# Varying a minibinder against a bacterial heme-binding protein

The target is a bacterial heme-binding protein.

Target sequence: MTKNVLSLAEAELLLDAAQKKSEEFGGIHVICIADDAGYPIALRRLDRGKVTSVQIAENKAFTAAAHRRVTHTFTNTFPGEEAWGIFTQHGGRITVFVGGYPIFVDGKVVGGIGVSGGNGEQDIAVCEAAIESFKLHMEQTGGGVVTIPEAAKKA

Starting minibinder: GLAARLRARRREYIYAYLPMLIAQAAPETEEEVQELQAIMDEVVAIPDVDEQIAFLKRVVNDPRYDSHGYILTQQLRYLRHLRAKEEAERAAQ

In silico complex, binder last:
Amino acid sequence: MTKNVLSLAEAELLLDAAQKKSEEFGGIHVICIADDAGYPIALRRLDRGKVTSVQIAENKAFTAAAHRRVTHTFTNTFPGEEAWGIFTQHGGRITVFVGGYPIFVDGKVVGGIGVSGGNGEQDIAVCEAAIESFKLHMEQTGGGVVTIPEAAKKA
Amino acid sequence: GLAARLRARRREYIYAYLPMLIAQAAPETEEEVQELQAIMDEVVAIPDVDEQIAFLKRVVNDPRYDSHGYILTQQLRYLRHLRAKEEAERAAQ
């Protein structure tokens, strides 16, 4: 069988692992899990998460899923660069900031995760902890191989 | 000289990027904006770009400033980008 998109249960598993990791950093994050088209499946704002991080986390999840790319690997996106204006596309939903990861099962994007509220290293650690937990779950249940292809990690 | 012009340009670029980051992150209070401005004023006051990066990296990793993590992470990335650009420009002289 071929997995096309994350289920709500899988999104909740990702959120549980992400929340556990975020608590190591003080529980300051907002975490969004999106489907393969980048629409939110579930979002969790931890009690110390800022409300302004809600849309940022959604935008990171959207960008990562829709472009099949880790959000901070886009190139030429600083002021004066050729792609600087990309953040105004799709009603301002594109973000090239740290903390958005696509999720692949058997080489096919099934969704994305976006994390905001901390510094870049924390946001990365939260994303990766969630994906690693999901990877282990899928291995245990025979649900497919979870990866982030090298192409998704490169500018 | 060239070094002084590059430092002045780097300062200008850092200050030009900051309001755009603030608009995206939408800090909740004037106090948050003032604190962020004060941090960036300290960065800009440091003449050497390697020391600017080292200072900002320490601030980014300080839990007291986690609420600024989004903006400060992007400014750190921008500083590193500007350093590389300046190195390339110096090598081309």
């Amino acid at each position: 069988m071929t997995k096309n998109v994350l289920s709500l249960a899988e999104a909740e598993l990702l959120l549980d692992a992400a929340q556990k990791k975020s608590e190591e950093f003080g529980g300051i994050h907002v975490i969004c899990i999106a489907d393969d088209a980048g629409y939110p499946i579930a979002l969790r704002r931890l009690d110390r998460g800022k409300v302004t991080s809600v849309q940022i986390a959604e935008n990171k999840a959207f960008t990562a899923a829709a472009h099949r790319r880790v959000t901070h690997t886009f190139t030429n996106t600083f002021p004066g660069e050729e792609a600087w204006g990309i953040f105004t596309q799709h009603g301002g939903r594109i973000t090239v900031f740290v903390g958005g990861y696509p999720i692949f099962v058997d080489g096919k994007v099934v969704g994305g995760i976006g994390v905001s509220g901390g510094n870049g290293e924390q946001d990365i650690a939260v994303c990766e902890a969630a994906i690693e937990s999901f990877k282990l779950h899928m291995e245990q249940t025979g649900g497919g191989v979870v990866t982030i292809p090298e192409a998704a990690k490169k500018a | 000289g060239l070094a002084a012009r590059l430092r002045a340009r780097r300062r200008e670029y850092i200050y030009a990027y900051l309001p755009m980051l603030i608009a995206q992150a939408a800090p909740e209070t004037e106090e948050e904006v003032q604190e962020l401005q004060a941090i960036m004023d300290e960065v800009v006051a440091i003449p050497d770009v390697d020391e600017q990066i080292a200072f900002l990296k320490r601030v980014v990793n300080d839990p007291r400033y986690d609420s600024h993590g989004y903006i400060l992470t992007q400014q750190l990335r921008y500083l590193r980008h500007l350093r590389a650009k300046e190195e390339a420009e110096r090598a081309a002289q």

All structures and outcomes here are computed, not measured.

## Round 1: E28Y and Q74K

The binder's loop residue E28 rests against target K50, and Q74 in helix 4 against target F97. Claim: the E28Y/Q74K variant and the start bind about equally. True or false?

Result: False; the variant is predicted to bind worse, so the start remains the working design. No reliable model of the complex emerges, and neither substitution can be singled out.

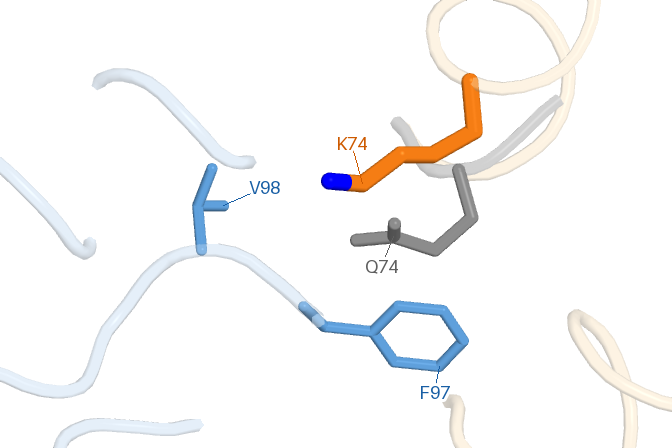
Q74K near target F97 and V98, with the old side chain in gray, the new one in orange and target residues in blue. In every panel, a dashed line is a polar contact in that particular model; the description keeps to bonds found in a majority of the models.

## Round 2: A26Q and G69S

Binder A26, in a loop, grazes target T52, while G69 in helix 4 just reaches target G118 and N119. True or false: A26Q with G69S would boost affinity.

Result: False; predicted affinity goes down, and both are dropped. The variant's placement is uncertain, though larger side chains may lack room at either site.

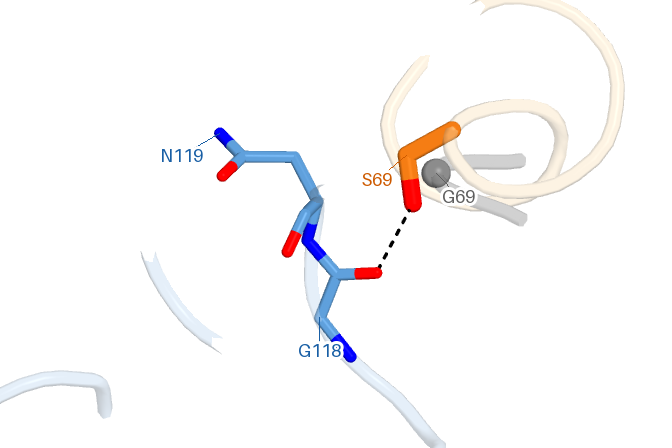
G69S beside target G118 and N119.

## Round 3: Q74S and H81K

In binder helix 4, Q74 touches target F97, while H81 lies against target F78 and hydrogen-bonds to target E81. After Q74S and H81K, does the binder bind more or less avidly?

Result: Less avidly, the prediction suggests, so the start stays. There is no dependable structure to inspect, but serine may fall short of the target, or lysine may be a poor replacement for histidine's flat ring.

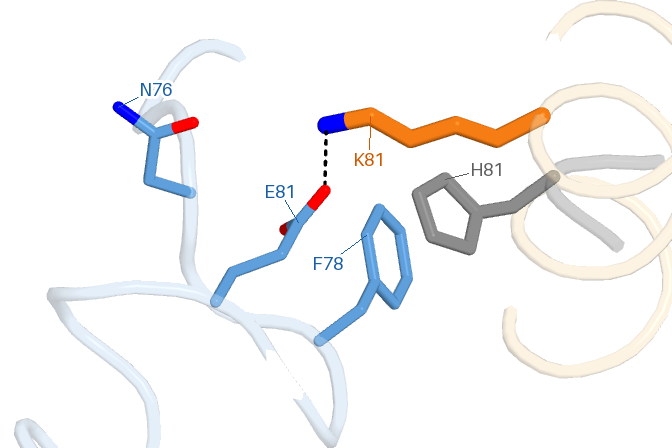
H81K with target N76, F78 and E81.

## Round 4: Y78L

The binder's Y78, in helix 4, leans on the target's F78 and P79. True or false: the Y78L variant binds less tightly than the working design.

Result: False; it is predicted to bind more tightly and becomes the working design. Leucine keeps only the contact with target F78. Elsewhere, binder Y13 gains target P79 and G80, and binder M20 gains target T88, while binder V60, D66 and R77 lose contacts. This greasy patch may prefer a side chain without tyrosine's polar hydroxyl.

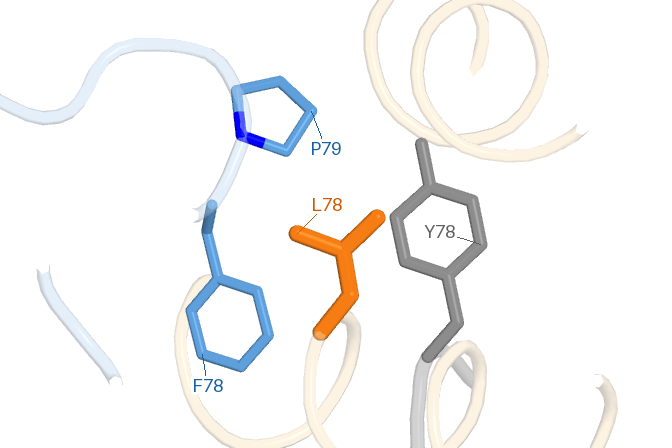
Y78L beside target F78 and P79.

## Round 5: Y13M and H81I

Binder Y13, in helix 1, now covers target P79 and G80. Binder H81 touches target F78 and hydrogen-bonds to target E81. Does binding get worse or better with Y13M and H81I?

Result: Far worse, by prediction, and the pair is discarded. The complex cannot be modelled with confidence. Isoleucine cannot make histidine's hydrogen bond and methionine lacks tyrosine's ring, so either loss could matter.

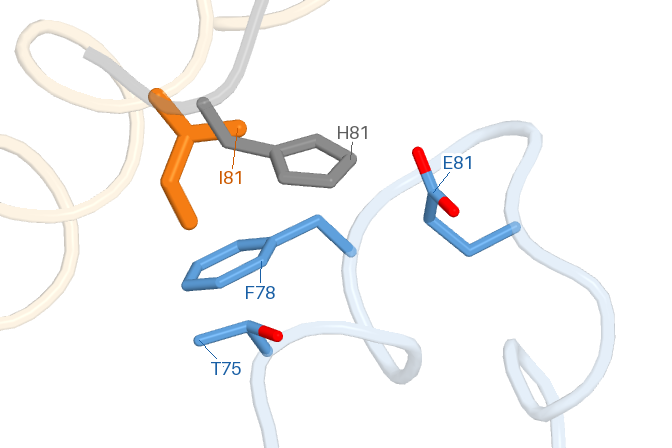
H81I with target T75, F78 and E81.

## Round 6: Y17V and Q24Y

In binder helix 1, Y17 spans target F78, P79 and W84. Binder Q24 touches target F97 and hydrogen-bonds to the backbone of target I94. Claim: Y17V with Q24Y leaves binding about equal. True or false?

Result: False; computed binding is worse, and neither is kept. V17 holds target P79 and W84 but loses F78. Y24 meets target I56 and F97, trading the I94 bond for bonds to target N59 and the G92 backbone. With other contacts shifting too, the cause is unclear, but new hydrogen bonds evidently guarantee nothing.

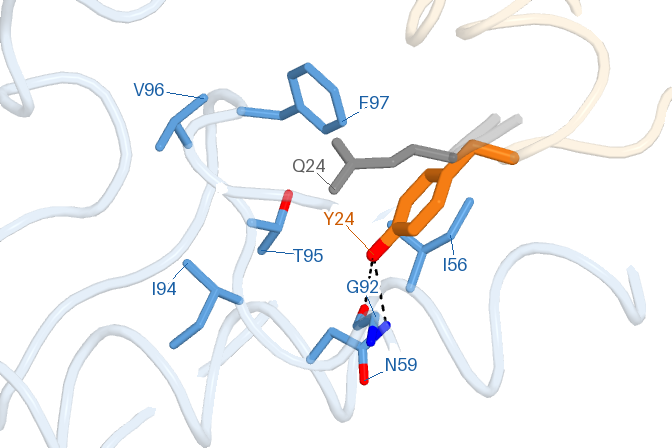
Q24Y among target I56, N59, G92, I94 and F97.

## Round 7: T73V and L78V

In binder helix 4, T73 brushes target V98 and L78 sits against target F78. True or false: T73V with L78V would raise affinity.

Result: False; predicted affinity falls sharply, and the working design stands. No trustworthy bound structure results. Valine may be too short at position 78, and it removes a hydroxyl at position 73.

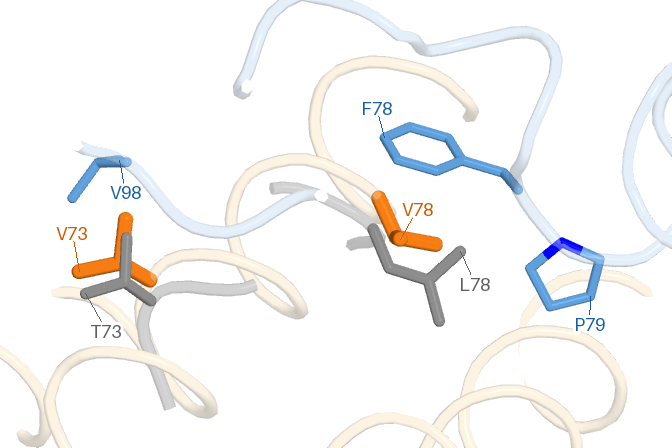
L78V and T73V with target F78, P79 and V98.

## Round 8: Y13E and Y17I

Between them, the binder's helix 1 tyrosines cover target F78, P79, G80 and W84. After Y13E and Y17I, is binding more or less avid?

Result: Much less avid, according to the prediction, so both tyrosines stay. The binding geometry is unresolved. One possibility is that a charge at position 13 suits the target's uncharged proline and glycine poorly.

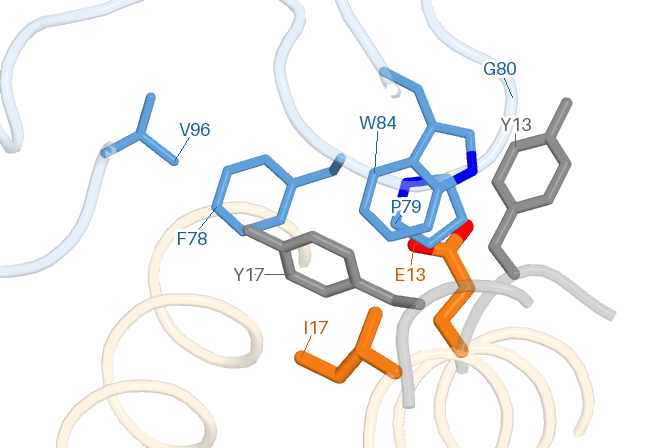
Y17I and Y13E near target F78, P79, G80 and W84.

## Round 9: L21R and R77F

Binder L21, in helix 1, contacts target F97. Binder R77, in helix 4, lies along target H72 and F78 and hydrogen-bonds to the H72 backbone. True or false: the L21R/R77F variant binds less tightly.

Result: True; it is predicted to bind far less tightly and is set aside. Without a credible model, chemistry offers the only clues: arginine brings charge to a hydrophobic contact, and phenylalanine's ring cannot supply the hydrogen bond.

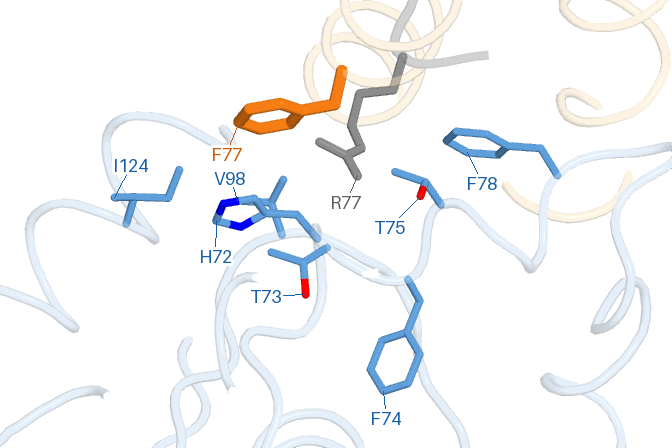
R77F with target H72, F78, V98 and their neighbors.

## Round 10: L78F

Binder L78 touches target F78 from helix 4. Can you tell whether binding gets worse or better with L78F?

Result: Most likely neither; predicted binding is about level, so leucine stays. Phenylalanine reaches target F78 and P79, as tyrosine does. That points to tyrosine's hydroxyl, more than its ring, as the drawback here.

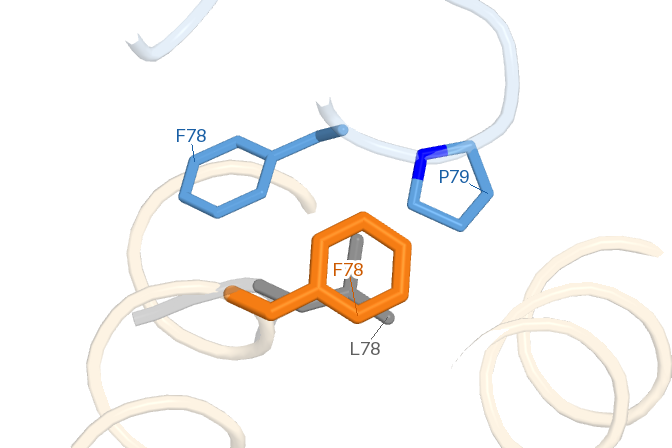
L78F beside target F78 and P79.

## Round 11: A25L

Binder A25, in helix 1, rests its methyl group on target F97. Claim: the A25L variant and the working design bind about equally. True or false?

Result: False; the variant is predicted to bind better and is carried forward. L25 reaches target I56 as well as F97. Binder M20, A26 and V60 gain target F97, T52 and N119, respectively. Meanwhile, binder Q24 and Q74 lose hydrogen bonds to the target backbone, and binder Y70 leaves target F97. In this particular design, the added packing seems to outweigh the losses.

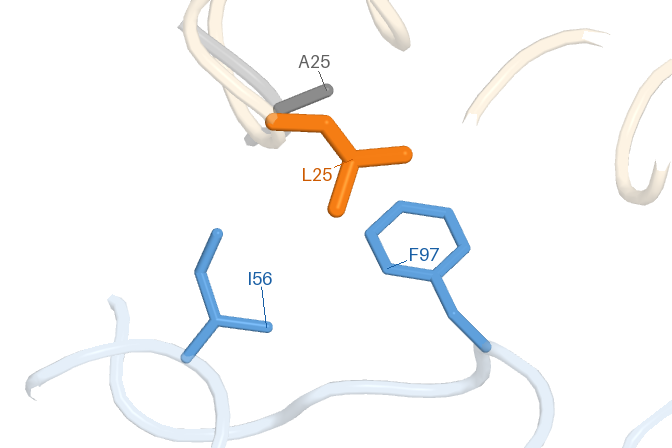
A25L with target I56 and F97.

## Round 12: D66Q and Y70D

The binder's loop residue D66 has no lasting contact with the target, and Y70 in helix 4 leans on target K50. True or false: D66Q with Y70D would boost affinity.

Result: True, predicted affinity goes up, and both join the working design. Q66 settles against target I28. D70 forms a salt bridge with target K50, and its backbone hydrogen-bonds to that of target G118. Pairing opposite charges plausibly helps, though either substitution could be responsible.

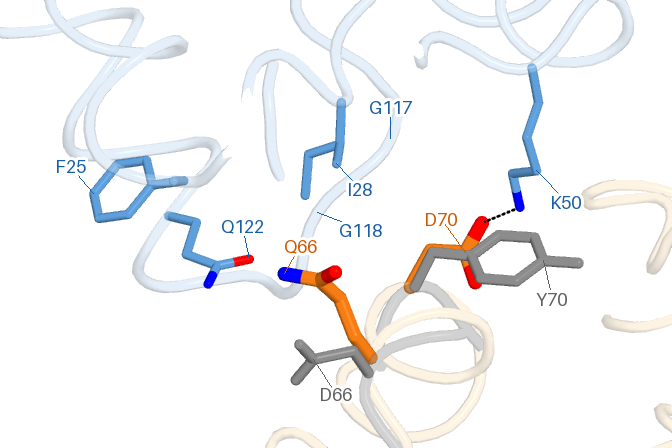
Y70D and D66Q near target I28, K50 and G118.

## Round 13: T73V

In helix 4, binder T73 now touches target V98 and G120 and hydrogen-bonds to the G120 backbone. After T73V alone, does the binder hold on more or less avidly?

Result: Less avidly, the model suggests, so threonine stays. Valine touches target N119 and G120 but makes no hydrogen bond. The side chains are similar in shape, making the missing hydroxyl the likely cause.

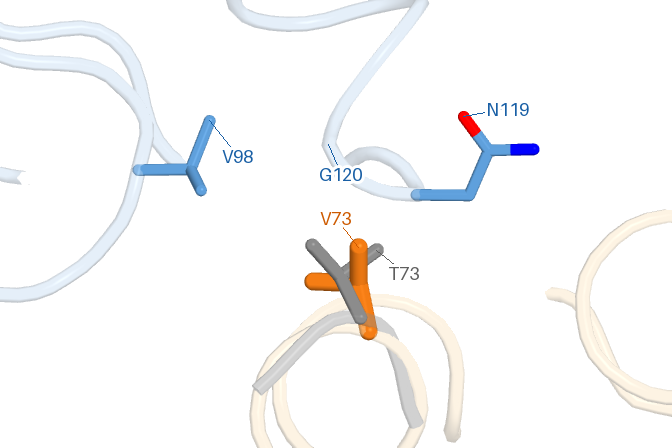
T73V beside target V98, N119 and G120.

## Round 14: Y17E

Binder Y17 still spans target F78, P79 and W84 from helix 1. True or false: the Y17E variant binds less tightly than the working design.

Result: False; predicted binding is roughly equal, and tyrosine is retained. Glutamate loses target F78 but keeps P79 and W84, perhaps through its carbon stem. The ring looks dispensable here, which casts suspicion on the partner substitutions in rounds 6 and 8, although valine and isoleucine may bring their own problems.

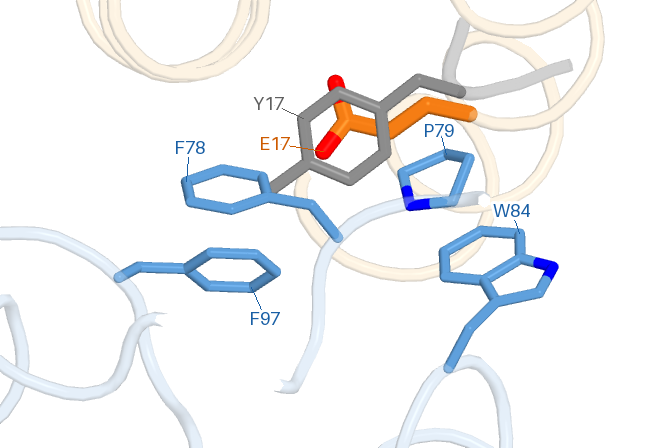
Y17E with target F78, P79, W84 and F97.

## Round 15: L25A

Binder L25, in helix 1, contacts target I56 and F97. Does binding get worse or better when L25A restores the alanine?

Result: Better, by prediction, and the substitution is kept. A25 touches only target F97, and binder A26 loses target T52. However, binder Q24 regains its hydrogen bond to the target's I94 backbone and adds another to target T95. Only positions 66 and 70 distinguish this comparison from round 11, so they apparently tip the balance between leucine's packing and Q24's bonds.

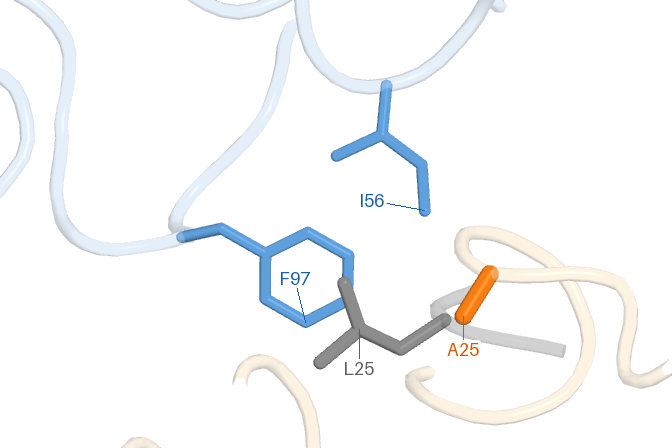
L25A with target I56 and F97.

## The design with D66Q, Y70D and Y78L

The best design overall is: GLAARLRARRREYIYAYLPMLIAQAAPETEEEVQELQAIMDEVVAIPDVDEQIAFLKRVVNDPRYQSHGDILTQQLRLLRHLRAKEEAERAAQ

It is predicted to bind far better than the start, and its interface is modelled with confidence. Here binder D70 makes its salt bridge with target K60 instead of K50. It also hydrogen-bonds to target S116 and sits near the like charge of target D123.

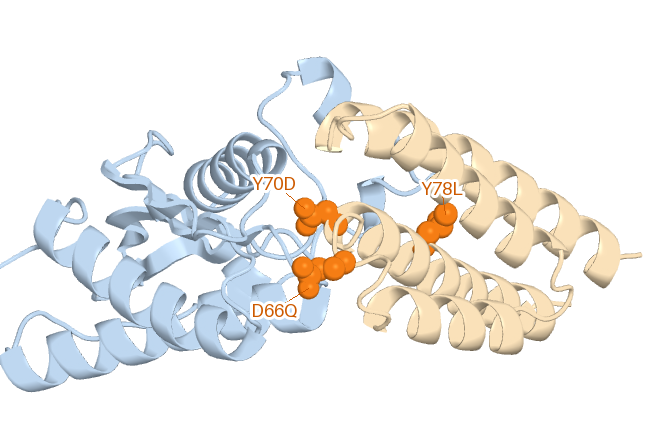
The whole final complex, with the target in pale blue, the binder in pale orange and the D66Q, Y70D and Y78L side chains as orange spheres.

## What this target wants

The predictions favor hydrophobic cover from binder helices 1 and 4. Binder Y13, Y17, M20 and L78 cover the target stretch from F78 to T88, while binder L21, A25, I71 and Q74 surround target F97. Position 78 does best with leucine or phenylalanine, position 17 tolerates glutamate, and the best size at 25 depends on the rest of the binder.

They also favor well-placed polar groups on the binder: Q24, T73, Q74 and R77 bonding to the target backbone, H81 and K85 facing target E81, and aspartate at 70 near a target lysine, together with glutamine at 66.

They disfavor tyrosine at binder position 78 and losing the hydroxyl at 73. Replacing binder Y13, L21, Q24, Q74, R77 or H81 also looks risky, although that evidence comes only from paired substitutions.